Antibody variants against the ASC-1 transcription coactivator

The antibody Fv covered a largely polar surface of the ASC-1 transcription coactivator: the N-terminus and adjoining strand, a loop rich in charged residues, and a nearby loop bearing a tyrosine. All structures and outcomes here were computed predictions, untested by experiment.

Target sequence: MTIHEIKLDRKWFDRVANGTKRVEIRRADRDYQIGDQLVMREYEITILADRYTEREVTVDVTHVLYNVPGLSADYVALSISNPRVDEPGESATTEGDSQ

Starting Fv: VH: QVQLVQSGAEVKKPGASVKVSCKAFGYTFTKHNIHWVRQAPGQGLEWVGWIVPISGNTNYAQKFQGRVTMTRDTSISTAYMELSRLRSDDTAVYYCARRSNSSNALAIWGQGTMVTVSS VL: DIQMTQSPSSVSASVGDRVTIACRASESIFSNLNWYQQRPGKAPQLLIYAASTLQSGVPSRFSGSGSGTDFTLTINSLQPEDFATYYCQQSLHTPWTFGGGTKLEIK

Predicted complex (target, then binder):
């Protein structure tokens, strides 16, 4: 299980976080595998530069699909699930003992 | 044991092609990309590209576009890198490598294949 | 392409010394920074991934730090086997790129 720390555009963040967006279309420029996690850091585009908002969402990669009809060959479709959100200034005082 | 074993050293003339093999052992070959990294004598490491064994898709560094071809034969768990129109500055050790199960870093390396390009 | 600038290019040190090697990315790579050790005549070996996580079997005298663009490898209390060349490498996106290397030599 590999953790991929990558960007997520602010306009998609809430949909990934609440589980309604279940597919990520990405350039196949990382070694994605089933069972990996995506730690997606929210960013926004400004006139001067991209800026991170310090919000992040973590998802599990459940499938990796290459050669999707109608999708450029240098892109991959990632099925994602189990979103978990961390926000700035929030302290996780409970242990991360998950089932 | 997870292991990558490469073909032996090659001596080639400028303008020729070379094909290096990388045979995988100890894991399901189609589950991990095979990366190729080269190192000229006395120089640093340079990423050449990768192949996705399940699909055959490739990603090449722009410097090698048009001269490199990466292929694989899943029936014998082997990846190949072919470099054409060789020049003397292609003289290098060529490594194949694979990520670990727990990171996107290259944890498993072949022993390297020396390719010498000389007149 | 993401350029990786590594400094110094070489360093002379003695057994027991503390050595710090720097790596700078041309754009933010978050923590997508890996460190490799290469002994003469050998393939590189992974030391650190995700900027600060030690690969299994790597001695605790190695540590990595940084995020964004500026990263550091630190070797506390050098041992004879640590005299090698060290490379940083970004794995944020292709093409994957390496720093120019730092050769650590015995004084």
């Amino acid at each position: 299980m590999t953790i991929h720390e990558i960007k997520l555009d602010r306009k998609w963040f809430d949909r990934v976080a609440n589980g309604t967006k279940r597919v990520e279309i990405r350039r196949a420029d990382r070694d994605y595998q089933i069972g990996d996690q995506l730690v997606m850091r929210e960013y926004e585009i400004t006139i001067l530069a991209d800026r991170y908002t310090e919000r992040e969402v973590t998802v599990d990669v459940t499938h990796v699909l290459y050669n999707v009809p109608g999708l450029s060959a240098d892109y991959v479709a990632l099925s994602i699930s189990n979103p978990r959100v961390d926000e700035p200034g929030e302290s996780a005082t409970t242990e991360g003992d998950s089932q | 044991q997870v292991q990558l074993v490469q073909s032996g050293a090659e001596v080639k003339k400028p303008g020729a092609s070379v094909k290096v093999s990388c045979k995988a052992f100890g894991y399901t070959f189609t589950k991990h990309n095979i990366h190729w990294v080269r190192q000229a004598p006395g120089q640093g490491l340079e990423w050449v590209g990768w192949i996705v064994p399940i699909s055959g898709n490739t990603n090449y560094a722009q410097k090698f576009q048009g001269r490199v071809t990466m292929t694989r034969d899943t029936s014998i768990s082997t990846a190949y890198m072919e470099l054409s129109r060789l020049r003397s500055d292609d003289t290098a050790v060529y490594y194949c490598a694979r990520r670990s199960n727990s990171s996107n870093a290259l944890a498993i390396w072949g022993q390297g294949t020396m390719v010498t390009v000389s007149s | 392409d993401i350029q990786m600038t590594q400094s110094p290019s070489s360093v002379s040190a003695s057994v027991g010394d503390r050595v710090t090697i720097a790596c700078r990315a041309s754009e933010s790579i978050f923590s997508n920074l890996n460190w490799y050790q290469q002994r003469p005549g050998k393939a590189p070996q992974l030391l650190i991934y995700a900027a600060s996580t030690l690969q299994s079997g790597v001695p605790s005298r190695f540590s990595g730090s940084g995020s964004g663009t500026d990263f550091t490898l630190t070797i506390n209390s050098l041992q004879p086997e640590d005299f090698a060349t060290y490379y940083c490498q970004q794995s944020l996106h292709t093409p994957w790129t390496f720093g120019g290397g730092t050769k650590l030599e015995i004084k």

Numbering ran sequentially along each chain, without an antibody numbering scheme. Each mutant was made from, and compared with, the best design so far, called the baseline.

The mutant with heavy-chain S103T and light-chain T94V was predicted to bind less avidly than the baseline. Heavy-chain Ser103 had hydrogen-bonded to target Thr2, and light-chain Thr94 to target Asp29. Those bonds used the antibody's backbone and could in principle have survived, but without a reliable model of the complex the decline went unexplained.

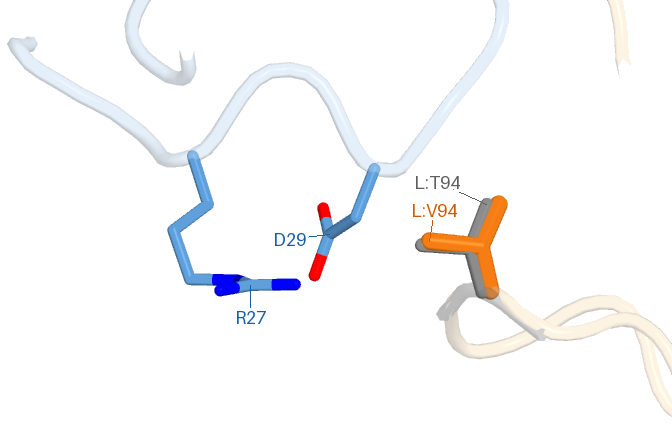
Light-chain T94V beside target Arg27 and Asp29, with the old side chain gray, the new one orange and target residues blue. Here and below, any dashes link polar atoms that lie close in one sampled model; the text goes by what most predictions agree on, which may be fewer bonds.

With heavy-chain H32Y and S103D, predicted affinity was sharply lowered. Heavy-chain His32 had only grazed target Gln33, while Ser103 had bonded to target Thr2. No dependable binding arrangement emerged, so whether the larger ring or the added charge was responsible stayed open.

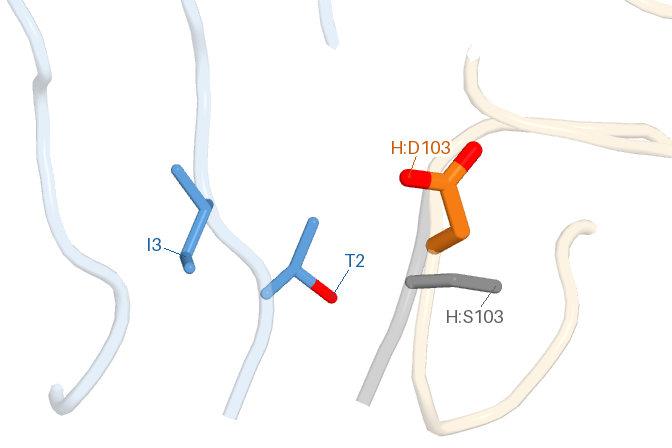
Heavy-chain S103D with target Thr2 and Ile3.

Heavy-chain W50H, S102Y and N104Y with light-chain N32Y greatly weakened the modelled interaction. Heavy-chain Trp50 had lain against target Asp29, Arg30 and Asp31, and light-chain Asn32 had hydrogen-bonded to target Glu5 and Arg30. The mutant's placement was uncertain, but histidine offered less packing surface, and the tyrosines may have crowded the interface.

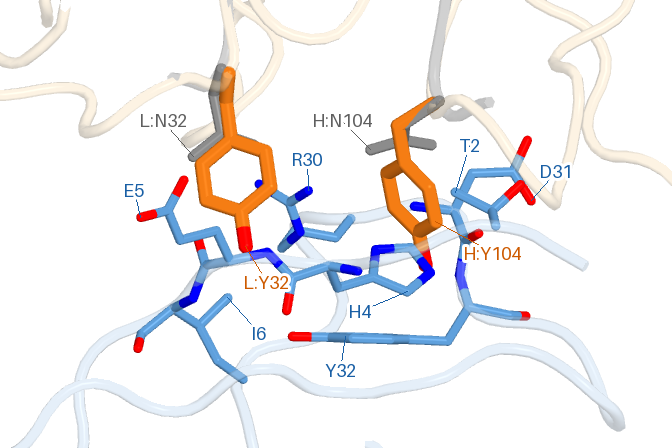
Heavy-chain N104Y and light-chain N32Y, overlaid on the earlier pose, with target Thr2, His4, Glu5 and Arg30.

Bearing heavy-chain N33H, N57L and R99K and light-chain F30G, the antibody was expected to bind far less strongly. Heavy-chain Arg99 had hydrogen-bonded to target Thr2 and Asp31 and formed a salt bridge with Asp36. Lysine kept the charge but lacked arginine's broad hydrogen-bonding group. The other edits also replaced contacting residues, and no trustworthy structure separated their effects.

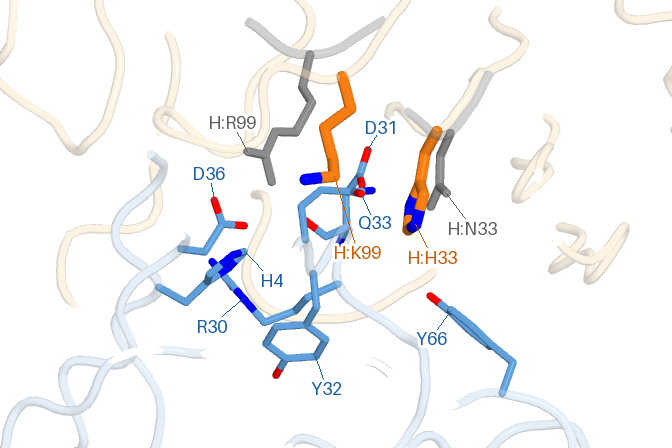
Heavy-chain R99K and N33H, overlaid on the earlier pose, with target Asp31, Gln33 and Asp36.

Heavy-chain S55A and N101D rendered the antibody far more potent in predicted binding, and this mutant became the baseline. Heavy-chain Ala55 rested against target Tyr66 as serine had, perhaps suiting the ring better without a hydroxyl. Heavy-chain Asp101 only brushed target Met1, Thr2 and Asp36, whereas asparagine's backbone had bonded to Met1 and Thr2. Some light-chain contacts also disappeared, so the contacts did not explain the gain.

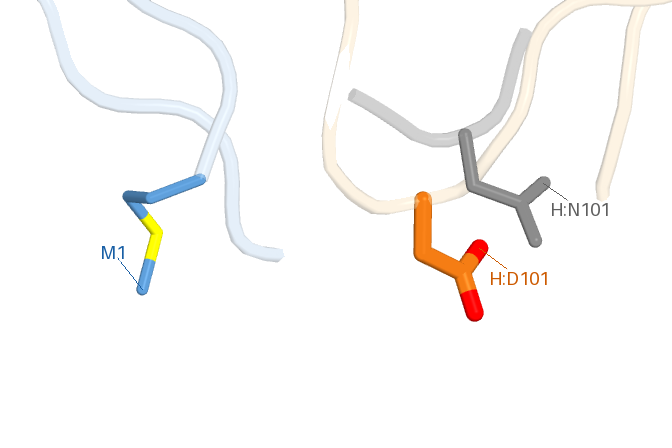
Heavy-chain N101D with target Met1.

Heavy-chain N104S with light-chain L92H, H93S and W96H was an affinity-enhancing combination in the prediction and was carried forward. Light-chain His92 kept the backbone bond to target Arg30 and added a side-chain bond, while His96 bonded to the backbone of target Asp29. Both new serines touched the target only lightly. The histidines' polar rings plausibly suited this charged loop, though neither was tested alone.

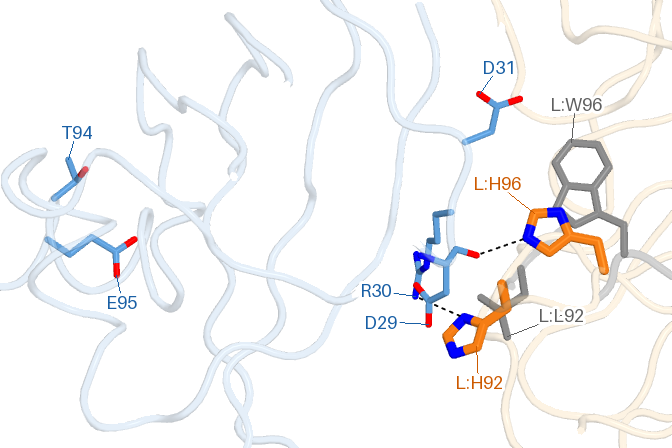
Light-chain L92H and W96H with target Asp29, Arg30 and Asp31.

The mutant with heavy-chain S102K and S104R and light-chain S91Y and S93I was predicted to bind far less avidly than the baseline. Each serine had made only glancing contact, which need not have meant spare room. The complex could not be modelled reliably, but bulk or positive charge near the target's N-terminus may have interfered.

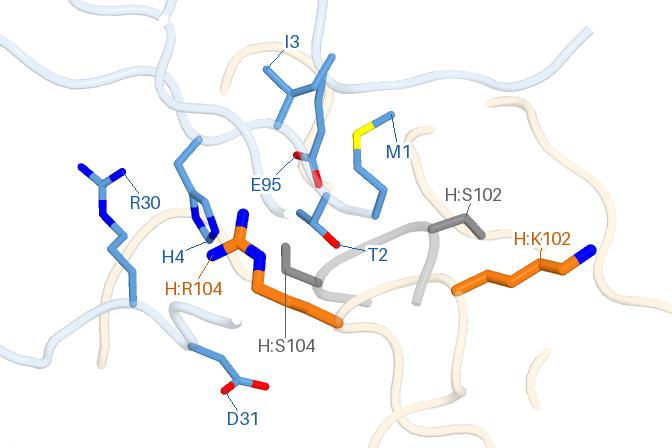
Heavy-chain S104R and S102K with target Met1, Thr2, His4 and Arg30.

With heavy-chain N59S and light-chain S91R, computed affinity was lowered. Light-chain Arg91 gained hydrogen bonds to target His4 and the Ile3 backbone. However, heavy-chain Ser59 lost asparagine's faint contact with target Ala28 and Asp29, and heavy-chain Arg99 and Asp101 each gave up an interaction with target Thr2. The new bonds apparently did not repay the disturbance.

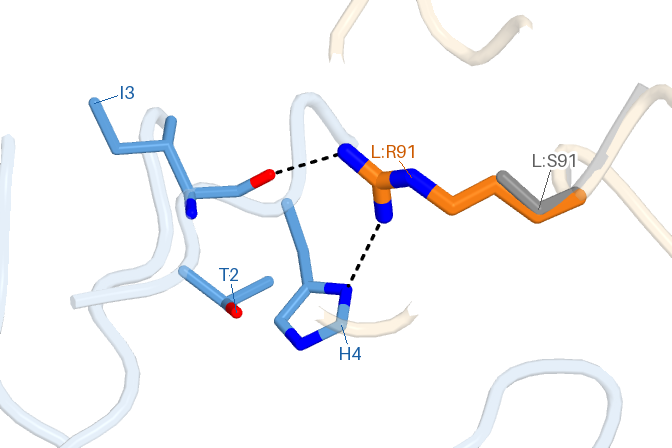
Light-chain S91R with target Thr2, Ile3 and His4.

Heavy-chain R99N with light-chain H92L weakened the predicted interaction. Short, neutral heavy-chain Asn99 merely skimmed target Asp31, losing arginine's hydrogen bonds and its salt bridge to Asp36. Heavy-chain Asn33 and His35 also lost their side-chain bonds to target Asp31, and light-chain Leu92 held target Arg30 only through its backbone. Bonds gained elsewhere seemed insufficient to compensate.

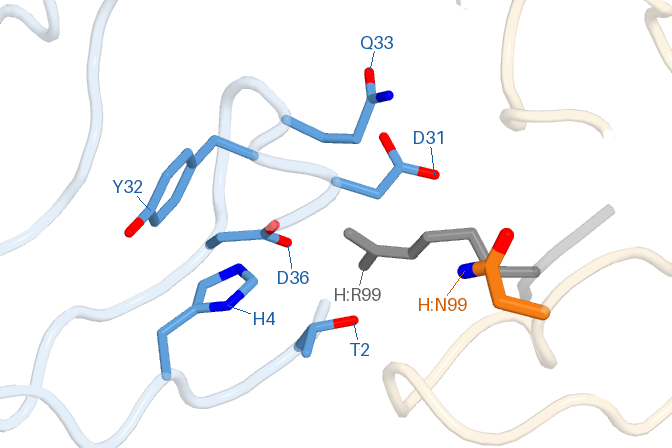
Heavy-chain R99N with target Thr2, Asp31, Gln33 and Asp36.

Bearing heavy-chain D101R and light-chain N32R, the antibody was expected to bind much less strongly. In the current baseline, heavy-chain Asp101 bonded to target Thr2 and Gln33, and light-chain Asn32 lay near target Glu5 and Arg30. Long, positive side chains may have fitted poorly, although no credible structure was available to show it.

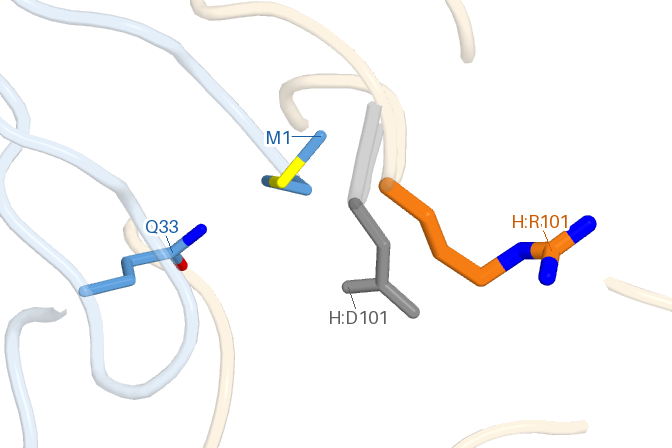
Heavy-chain D101R with target Met1 and Gln33.

Heavy-chain R99N and light-chain H96Y rendered the antibody far less potent in modelled binding. Light-chain Tyr96 preserved histidine's bond to the backbone of target Asp29. Heavy-chain Asn99 again forfeited the salt bridge, and neighbouring bonds to target Asp31 and Gln33 again vanished, suggesting that arginine had helped organize this patch.

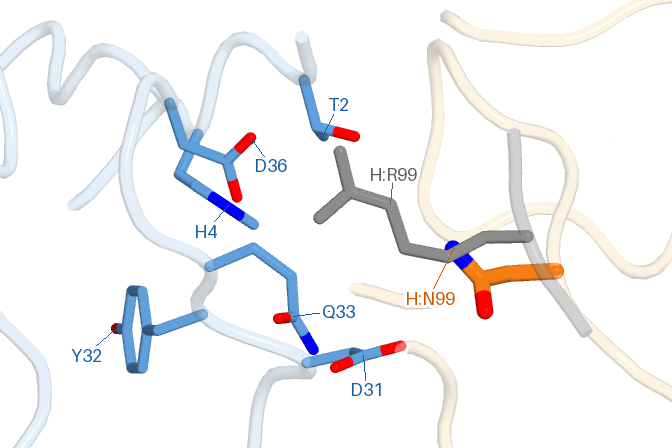
Heavy-chain R99N with target Asp31, Tyr32, Gln33 and Asp36.

Heavy-chain S104T with light-chain F30T was computed to be an affinity-enhancing change and became the baseline. Heavy-chain Thr104 remained in light contact, while light-chain Thr30 surrendered phenylalanine's packing against target Glu5, Ile6 and Tyr52. Heavy-chain Asp101 gained a backbone-to-backbone bond with target Thr2, hinting at a better-seated loop, but the edited residues' own contacts did not explain the improvement.

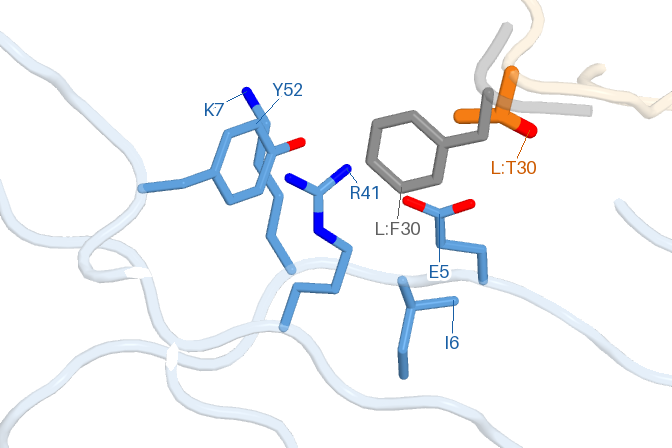
Light-chain F30T with target Glu5, Ile6 and Tyr52.

The mutant with heavy-chain R99K and D101I and light-chain S91T and T94Y was predicted to bind far less avidly than the baseline. Its position on the target was unresolved. Isoleucine could not have reproduced heavy-chain Asp101's side-chain bond to target Gln33, and lysine may again have been a poor substitute for arginine.

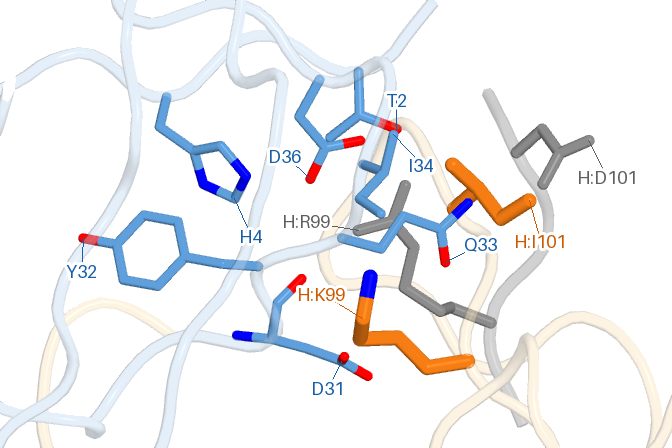
Heavy-chain R99K and D101I, overlaid on the earlier pose, with target Thr2, Gln33 and Asp36.

With heavy-chain W50R and R99H, predicted affinity fell steeply. The edits removed the tryptophan covering target Asp29 to Asp31 and the arginine reaching target Asp36. No convincing complex resulted, but the shorter, mostly neutral histidine was unlikely to sustain that salt bridge.

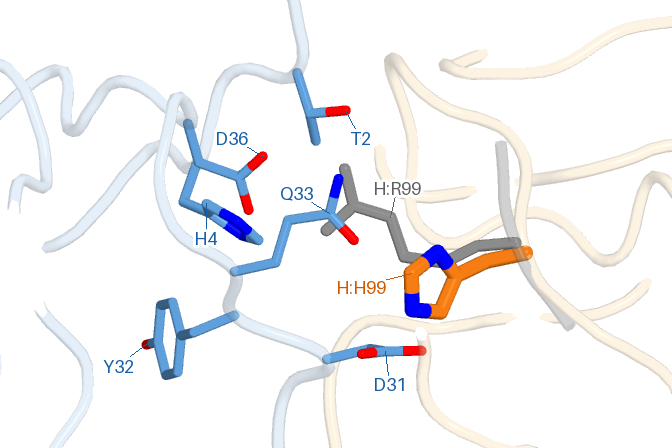
Heavy-chain R99H, overlaid on the earlier pose, with target Thr2, Asp31 and Asp36.

Heavy-chain N33D, S102L and S103N with light-chain T94Y severely weakened the computed interaction. Heavy-chain Asn33 had hydrogen-bonded to target Asp31, which an aspartate might repel. Light-chain Thr94 had nestled against target Asp29, where tyrosine may have been too large. Both explanations remained conjecture without a reliable structure.

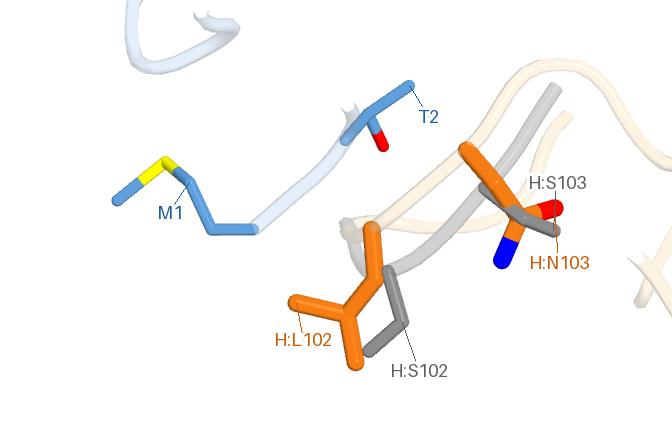
Heavy-chain S102L and S103N with target Met1 and Thr2.

Bearing heavy-chain D101T and S102T, the antibody was expected to bind less strongly. Heavy-chain Thr101 still bonded to target Thr2, but lost the backbone-to-backbone pairing there and the bond to target Gln33. A new bond from the heavy-chain Thr102 backbone to target Thr2 apparently fell short of replacing them.

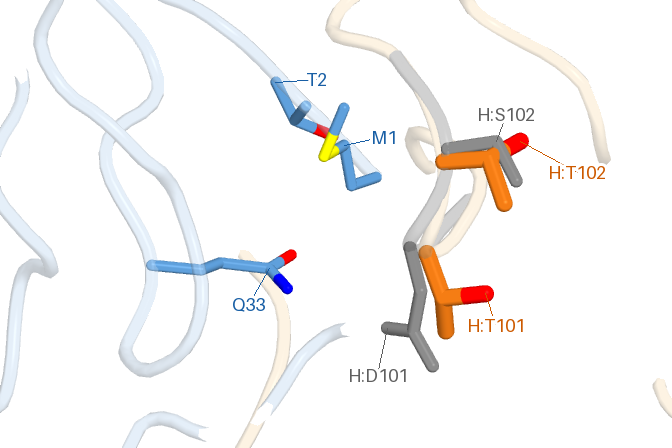
Heavy-chain D101T and S102T with target Met1, Thr2 and Gln33.

The best design overall carried heavy-chain S55A, N101D and N104T and light-chain F30T, L92H, H93S and W96H, and was predicted to bind far better than the start.

Its sequence: VH: QVQLVQSGAEVKKPGASVKVSCKAFGYTFTKHNIHWVRQAPGQGLEWVGWIVPIAGNTNYAQKFQGRVTMTRDTSISTAYMELSRLRSDDTAVYYCARRSDSSTALAIWGQGTMVTVSS VL: DIQMTQSPSSVSASVGDRVTIACRASESITSNLNWYQQRPGKAPQLLIYAASTLQSGVPSRFSGSGSGTDFTLTINSLQPEDFATYYCQQSHSTPHTFGGGTKLEIK

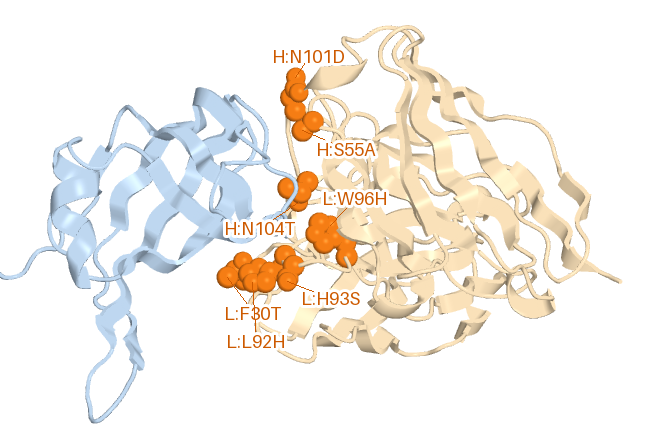
The whole final complex, with the target pale blue, the antibody pale orange and side chains differing from the start as orange spheres.

The predictions favored a polar network around target Thr2 and the loop from Asp29 to Gln33. On the heavy chain, this meant arginine at 99 to reach target Asp36, aspartate at 101 for target Thr2 and Gln33, and the hydrogen-bond donors Asn33 and His35 facing target Asp31. Heavy-chain Trp50 supplied a broad ring against the loop, while Val52, Ala55 and Asn57 gathered around target Tyr66. On the light chain, the predictions favored histidines at 92 and 96 and a compact threonine at 94, holding target Arg30 and Asp29.

They disfavored replacing heavy-chain Arg99 or Trp50, placing an acid at heavy-chain 33, or adding bulky side chains at heavy-chain 102 to 104 or light-chain 32, 91 and 94. Because every mutant combined edits, these preferences were inferences from groups of changes rather than isolated effects.